Designing a minibinder against a Collinsella TetR-family regulator

The target was a bacterial regulatory protein of the TetR family, from Collinsella.

Target sequence: MDADKPTRIVDGTSDEIVASVRRLACERGYASLTVRDVLKDLHITNRVFYNRFANIDEVLDVVYRDIAGKVRESLCALYDGEGDFFEHVRHVAERTLHLSYTAKQNFNQFVFEADSVGEENFAWWDREIRALIAQGKRLGVVRADLDEAQSSYAIWCFIRGFNADALGRGIPEDEALARFRYGFDLMLSGMRA

Starting binder sequence: SKMEEMLAELREKAKTADPKSLRFAATIMAFDNKEEGLTPEELFNSWIELLDKVDEIIEEKKK

Structure prediction before any mutation:
């Protein structure tokens, strides 16, 4: 039994297939995109496609993960040592609120938020928040006894819950920001060394 | 400008794409066609600007 071997090929052609789907989704939307469209675009056979992907949705998931990663990176930057640590953390969190209002959906969801990537998105944010907390401890501005896992989850829940509720109630963004700052600063004050 | 080029494409796509697909296309365009040398924050701000313009396109269609 070849339990450790992948069930599909990962190579330059798989990259070309992803690029084709990305371009086609951008040109005409994802809803009617088919494997046949990719075969025509790249001049490849069914076998070449199916040796690499099970279906078009699998390729779209790759596209989604790549874009979601780039968006998350544009939102979250590690503290570089300049300025107040807690102001940096608050600024990153407030950008998620702004994104949620602009996109008209919670900052953790984009056009294609599929169930399969929801856990990856949470895991990514959990890692980033824990890294910020650990950095704050090394700098002496975050209390050394803070449980990183519990704090990360609390911050995640506050930000996600706040953004979703404010949108759902239709609170104007400037009012939502003021309320966000108040609640989030209460959490941050509990973290101070 | 890259912004004007992206908007022209998005207006054409808006004829057949639903708002969610249009916002996804705008996001792909913003991160694929970004100007070189942008900081993460500048890229974020540019992307947000594009999304705001997409909302204007969507509202124009409702009229």
């Amino acid at each position: 039994m070849d339990a450790d071997k992948p069930t599909r090929i990962v190579d330059g052609t798989s990259d070309e297939i992803v690029a084709s789907v990305r371009r086609l989704a951008c040109e005409r939307g994802y809803a009617s995109l088919t494997v046949r469209d990719v075969l025509k675009d790249l001049h490849i056979t069914n076998r070449v496609f199916y040796n690499r992907f099970a279906n078009i949705d699998e390729v779209l998931d790759v596209v989604y993960r790549d874009i979601a990663g780039k968006v998350r990176e544009s939102l979250c930057a590690l503290y570089d040592g300049e300025g107040d640590f807690f102001e940096h953390v608050r600024h990153v969190a407030e950008r998620t609120l702004h994104l949620s209002y602009t996109a008209k959906q919670n900052f953790n969801q984009f056009v294609f938020e599929a169930d399969s990537v929801g856990e990856e998105n949470f895991a990514w944010w959990d890692r980033e928040i824990r890294a910020l907390i650990a950095q704050g401890k090394r700098l002496g501005v975050v209390r050394a006894d803070l449980d990183e896992a519990q704090s990360s989850y609390a911050i995640w829940c506050f930000i996600r819950g706040f953004n979703a509720d404010a949108l759902g109630r239709g609170i104007p963004e400037d009012e939502a920001l003021a309320r966000f700052r108040y609640g989030f600063d209460l959490m941050l004050s509990g973290m101070r060394a | 400008s890259k912004m004007e080029e992206m908007l022209a494409e998005l207006r054409e796509k808006a004829k057949t794409a639903d708002p969610k697909s249009l916002r996804f296309a705008a996001t792909i365009m913003a991160f694929d066609n970004k100007e070189e040398g942008l900081t993460p924050e500048e890229l974020f701000n540019s992307w947000i600007e594009l999304l705001d313009k997409v909302d204007e396109i969507i509202e124009e269609k409702k009229k």

Every structure described here, and every gain, loss or tie, was computed rather than measured.

Mutant 1. Phe44→Tyr, in the binder's third helix, scored about level with the parent, meaning the best design so far, which was kept. Phenylalanine had rested against the target's Ser74, Leu75, Arg95 and Leu99. Tyrosine held the first three, traded Leu99 for His98 and made a hydrogen bond to the Arg95 backbone. The site seemed to tolerate a hydroxyl on the ring without rewarding it.

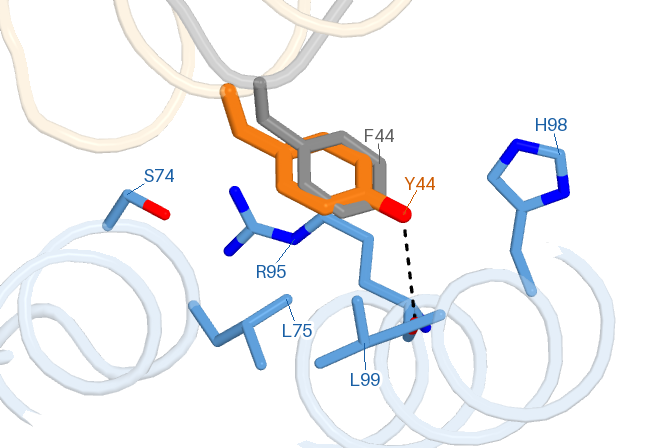
Phe44→Tyr beside the target's Ser74, Leu75, Arg95, His98 and Leu99, with the old side chain gray, the new one orange and target residues blue. Here and below, any dashes link polar atoms that lie close in one sampled model; the text follows the consensus of the predictions, so the two can differ.

Mutant 2. Phe31→Glu, in the binder's second helix, was predicted to diminish binding. The ring had covered the target's Lys70, Val71 and Ser74, whereas the mutant could not be placed reliably. Although glutamate can pair with lysine, this spot probably needed a nonpolar face to lie against the valine and the lysine's hydrocarbon stem.

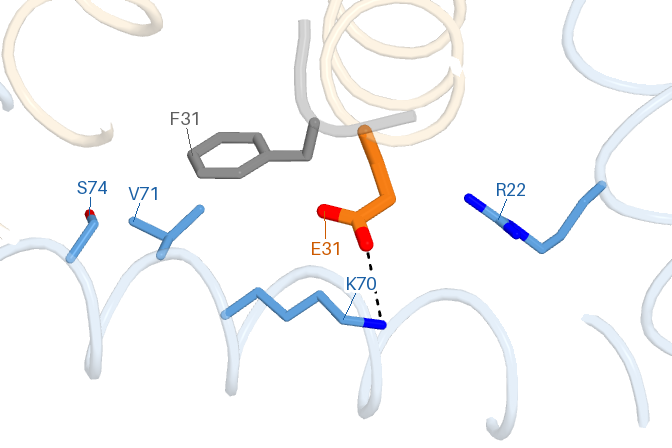
Phe31→Glu with the target's Arg22, Lys70, Val71 and Ser74.

Mutant 3. Phe44→Asp scored below the parent. No dependable binding geometry emerged to replace the ring's contacts with target Ser74, Leu75, Arg95 and Leu99. Aspartate is short and costly to strip of water, so it was probably a poor occupant of a site flanked by two leucines, even with an arginine nearby.

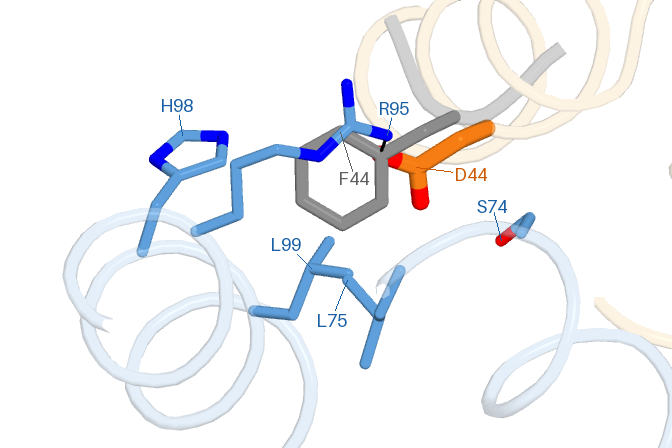
Phe44→Asp with the target's Ser74, Leu75, Arg95, His98 and Leu99.

Mutant 4. Thr27→Ile + Ile28→Met, both in the second helix, fell far below the parent. Thr27 had only grazed the target's Ile67 and Val71, while Ile28 had sat against its Cys26 and Ile67. The mutant's position on the target was uncertain. Extra bulk at 27 or the loss of a branched side chain at 28 might have spoiled the fit, but the two effects could not be separated.

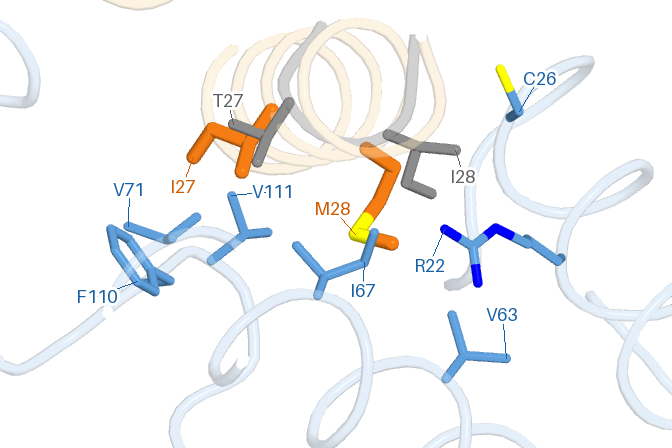
Thr27→Ile + Ile28→Met, laid onto the parent's pose, near the target's Arg22, Cys26, Val63, Ile67 and Val71.

Mutant 5. Asp32→Ala + Pro40→Asp was predicted to diminish binding sharply. Asp32, in the second helix, had formed salt bridges with target Arg22 and Lys70; Pro40, in the third, had brushed Glu73 and Ser74. No reliable complex was obtained. Alanine gave up the charge pairs and offered little surface in return, while the new aspartate may have been repelled by Glu73. Either could have contributed.

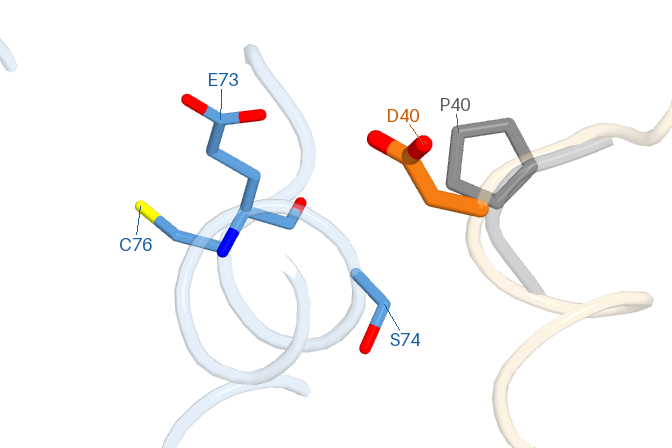
Pro40→Asp, one of the two changes, near the target's Glu73, Ser74 and Cys76.

Mutant 6. Trp47→Tyr, in the third helix, was predicted to boost binding and became the parent. Tryptophan had touched the target's Val71, Leu99 and Phe110, and tyrosine kept only the first two. Elsewhere, an unfavorable approach between the positive charges of binder Arg23 and target Lys104 eased. The smaller ring may have let the helices settle more comfortably, though the contacts did not clearly explain the gain.

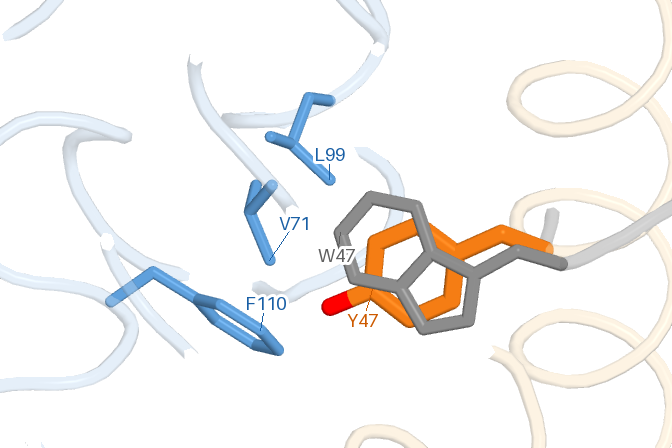
Trp47→Tyr with the target's Val71, Leu99 and Phe110.

Mutant 7. Asp32→Trp scored above the Tyr47 parent and was carried forward. In that parent, aspartate had made a single salt bridge, to target Arg22. Tryptophan instead spread across Arg22, Asp66, Ile67 and Lys70. Binder Phe24 also reached Ile67, while Thr27 lost it and Tyr47 lost Val71. Arginine and lysine have long stems that can lie along an aromatic ring, and this broad contact apparently outweighed an exposed charge pair.

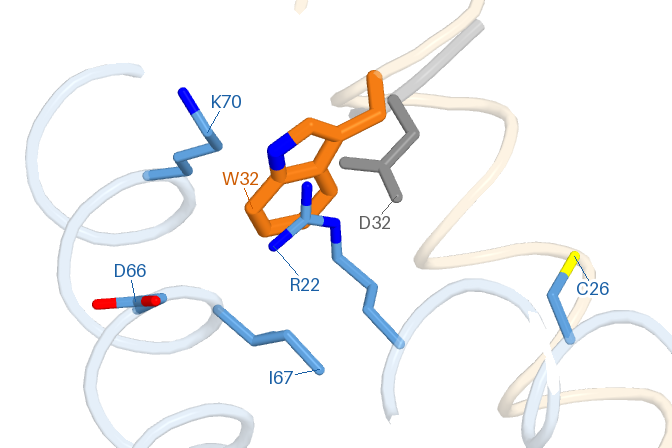
Asp32→Trp with the target's Arg22, Cys26, Asp66, Ile67 and Lys70.

Mutant 8. Arg23→Tyr + Tyr47→Phe scored below the parent, which now held Tyr47 and Trp32. Position 23, in the second helix, shifted from target Lys104 to Asn106 and Phe107, and position 47 from Leu99 to Val71 and Phe112. Several contacts appeared elsewhere, but the salt bridge from binder Asp55 to Lys104 disappeared. The added aromatic contact did not make a better design, and neither change could be blamed alone.

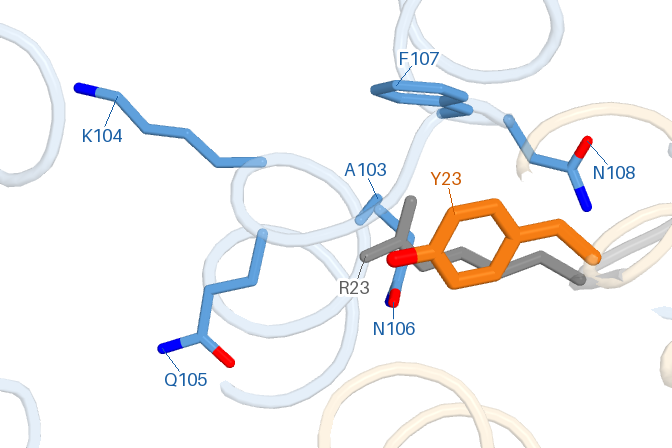
Arg23→Tyr, one of the two changes, beside the target's Lys104, Asn106 and Phe107.

Mutant 9. For Thr27→Leu + Pro40→Tyr, the prediction was a steep drop in binding. Thr27 had made only glancing contact with target Ile67, as had Pro40 with Glu73 and Ser74, and the mutant found no convincing placement. Light contact need not mean spare room: the larger side chains may have crowded the interface. Both positions had now been changed twice, but never alone.

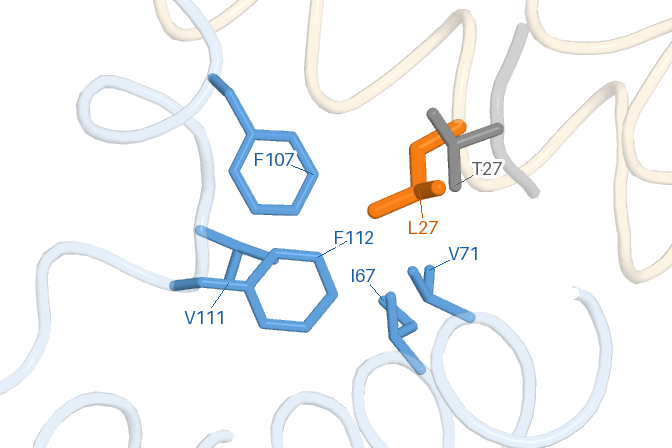
Thr27→Leu, one of the two changes, near the target's Ile67, Val71, Phe107, Val111 and Phe112.

Mutant 10. Arg23→Glu + Phe44→Val scored far below the parent. Glutamate left target Lys104 and formed a hydrogen bond with Asn106. Valine reached only Ser74, giving up the ring's contacts with Leu75, Arg95 and Leu99. An underfilled site at 44 was a plausible cause, consistent with the aspartate result, although the charge reversal at 23 could also have mattered.

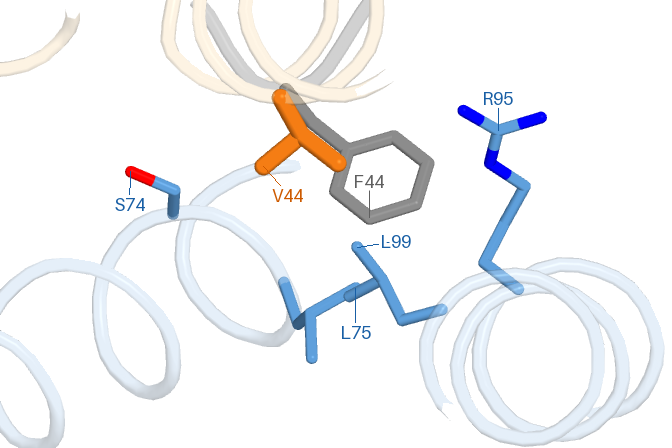
Phe44→Val, one of the two changes, with the target's Ser74, Leu75, Arg95 and Leu99.

Mutant 11. Ile48→Tyr, in the third helix, was predicted to diminish binding greatly. Isoleucine had nestled against the target's His98, Leu99 and Thr102; tyrosine retained only Thr102. Along the same binder helix, Tyr47 lost Leu99, Leu51 lost Thr102 and Asp55 lost its salt bridge to Lys104. This pattern suggested that the ring was too large and had nudged the helix away.

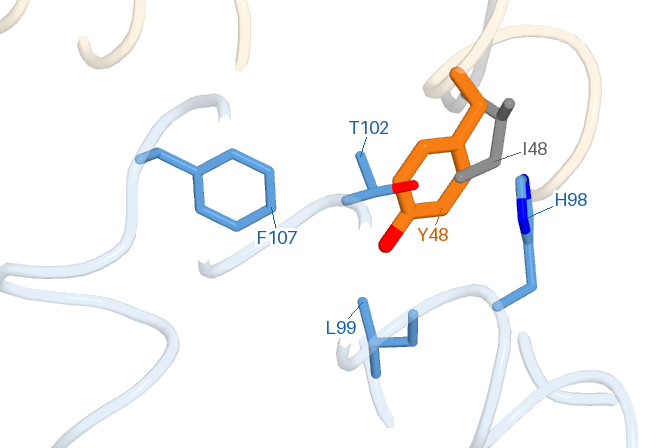
Ile48→Tyr with the target's His98, Leu99, Thr102 and Phe107.

Mutant 12. Glu41→Tyr + Phe44→Leu, both in the third helix, landed far below the parent. Glu41 had skimmed target Ser74, His91 and Arg95, and tyrosine leaned on Arg95. Leucine kept Leu75, Arg95 and Leu99 but missed Ser74, and binder Asp55 lost its salt bridge. With so much contact preserved, the size of the drop was hard to explain; losing either the flat ring or the acid near Arg95 might have mattered.

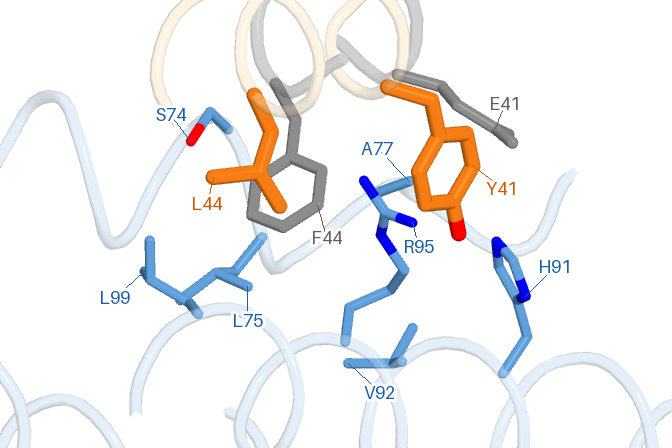
Glu41→Tyr + Phe44→Leu with the target's Ser74, Leu75, His91, Arg95 and Leu99.

Mutant 13. Ala8→Glu, in the binder's first helix, left predicted binding essentially unchanged and was not adopted. Neither side chain made lasting contact with the target. Both residues suit a helix, and a charge away from the interface presumably had little to affect.

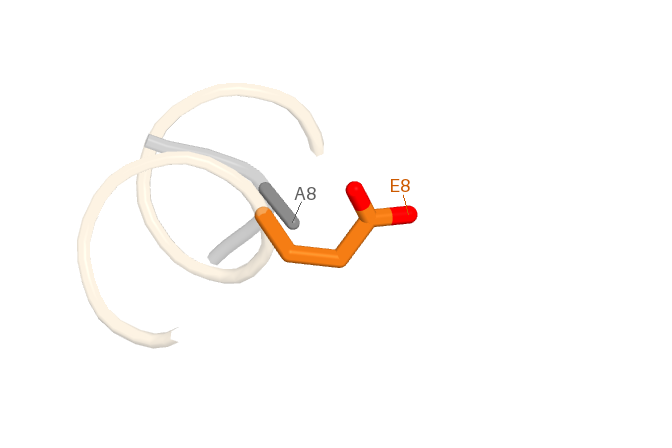
Ala8→Glu, with no target residue close enough to be drawn.

Mutant 14. Phe24→Val + Glu41→Arg scored below the parent. Phe24, in the second helix, had spanned the target's Ala25, Tyr30, Tyr64 and Ile67, whereas valine met only Tyr30. Arginine at 41 brought a positive charge close to target Arg95. Lost nonpolar contact and charge repulsion were both reasonable explanations, and their shares remained unknown.

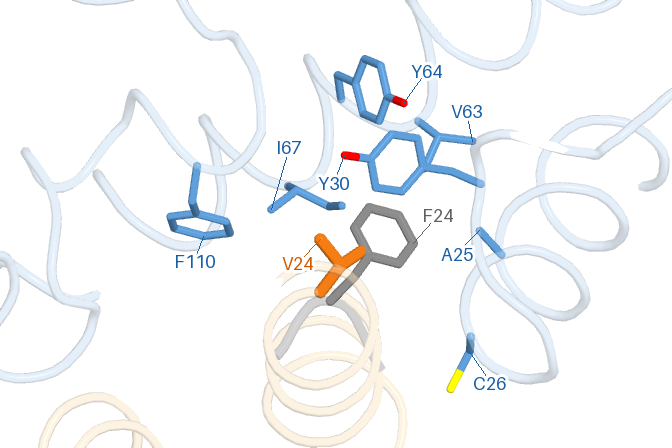
Phe24→Val, one of the two changes, with the target's Ala25, Tyr30, Tyr64 and Ile67.

Mutant 15. Trp32→Asn was predicted to diminish binding. The ring's contacts with target Arg22, Asp66, Ile67 and Lys70 gave way to a hydrogen bond to Lys70. Binder Phe24 also lost Ile67 and Met29 lost Cys26, though other contacts formed. Together with mutant 7, this suggested that broad coverage at position 32 was worth more than a short polar link.

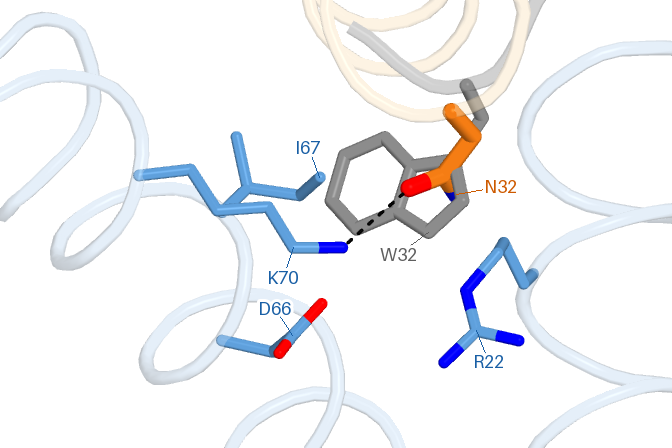
Trp32→Asn with the target's Arg22, Asp66, Ile67 and Lys70.

Mutant 16. Ala17→Met + Lys34→Gly, both in binder loops, scored above the parent and replaced it. Ala17 had made no sustained contact, but methionine reached the target's Glu27, Arg28 and Gly29. Position 34 stayed clear of the target before and after. Binder Arg23, Phe24 and Thr27 gained contacts, while Ile28 lost Ile67 and Asp55 lost its salt bridge. Methionine's extension of the interface was the more visible explanation, but glycine might have eased the loop's turn, so the credit belonged to the pair.

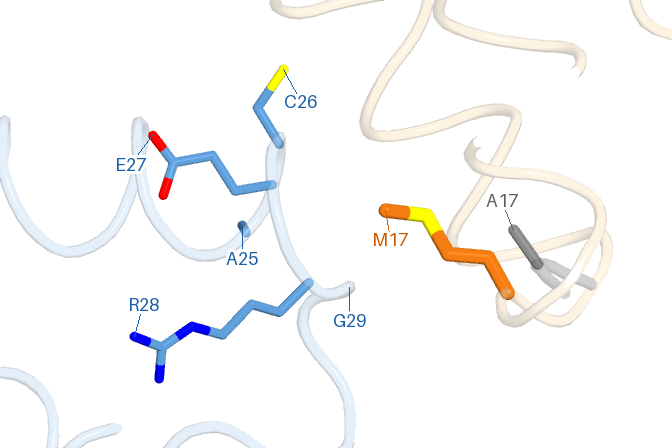
Ala17→Met, one of the two changes, beside the target's Glu27, Arg28 and Gly29.

Mutant 17. Lys13→Met + Phe24→Trp scored far below the new parent. Lys13, in the first helix, had donated a hydrogen bond to the backbone of target Cys26; methionine could not, and only brushed Cys26 and Glu27. Tryptophan kept target Tyr30, Val63, Tyr64 and Ile67, lost Ala25, and added Leu60 and Phe107. The missing hydrogen bond, an oversized ring or both may have outweighed the added contact.

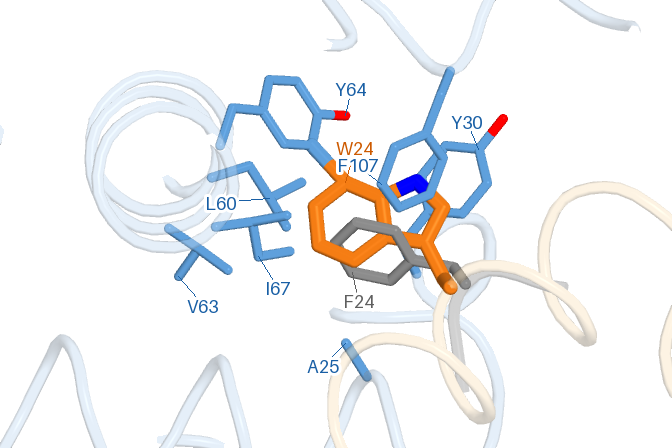
Phe24→Trp, one of the two changes, with the target's Ala25, Tyr30, Leu60, Val63, Tyr64, Ile67 and Phe107.

The best design overall was mutant 16, carrying Ala17→Met + Asp32→Trp + Lys34→Gly + Trp47→Tyr. It scored far above the starting binder, and its interface was modelled with confidence.

Final binder sequence: SKMEEMLAELREKAKTMDPKSLRFAATIMAFWNGEEGLTPEELFNSYIELLDKVDEIIEEKKK

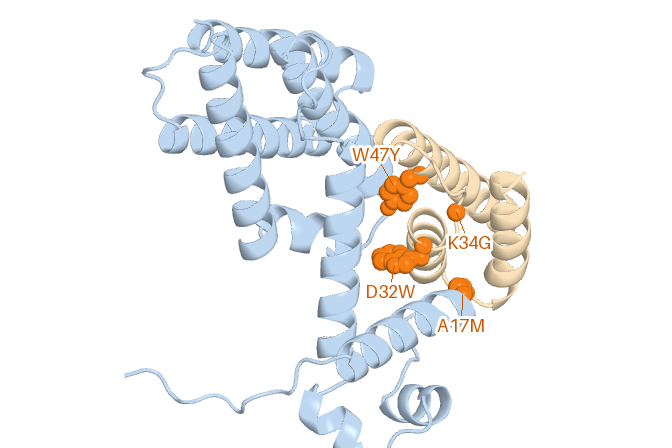
The whole final complex, with the target pale blue, the binder pale orange and side chains that differ from the start as orange spheres.

The predictions favored a largely nonpolar interface built on the binder's second and third helices. On the second, they favored phenylalanine at 31 over target Lys70 and Val71, and tryptophan at 32 across Arg22, Asp66, Ile67 and Lys70. On the third, they favored an aromatic ring at 44 against Leu75, Arg95 and Leu99, and a compact isoleucine at 48 against His98, Leu99 and Thr102. Tyrosine was preferred to tryptophan at 47, although it made no steady target contact in the final model.

Evidence from paired changes was less certain. It supported keeping Phe24 in the patch around target Tyr30, Tyr64 and Ile67, Ile28 against Cys26, and Lys13 bonded to the Cys26 backbone. It also favored Met17, reaching target Glu27 to Gly29, together with Gly34.

The changes to avoid, by these predictions, were acids at 31 or 44, a short polar residue at 32 and a bulky ring at 48. More tentatively, so were larger residues at 27 and 40, smaller ones at 24 and 44, and a positive charge facing target Arg95. Side chains that matched the size and shape of their sites fared better than those that simply added contacts.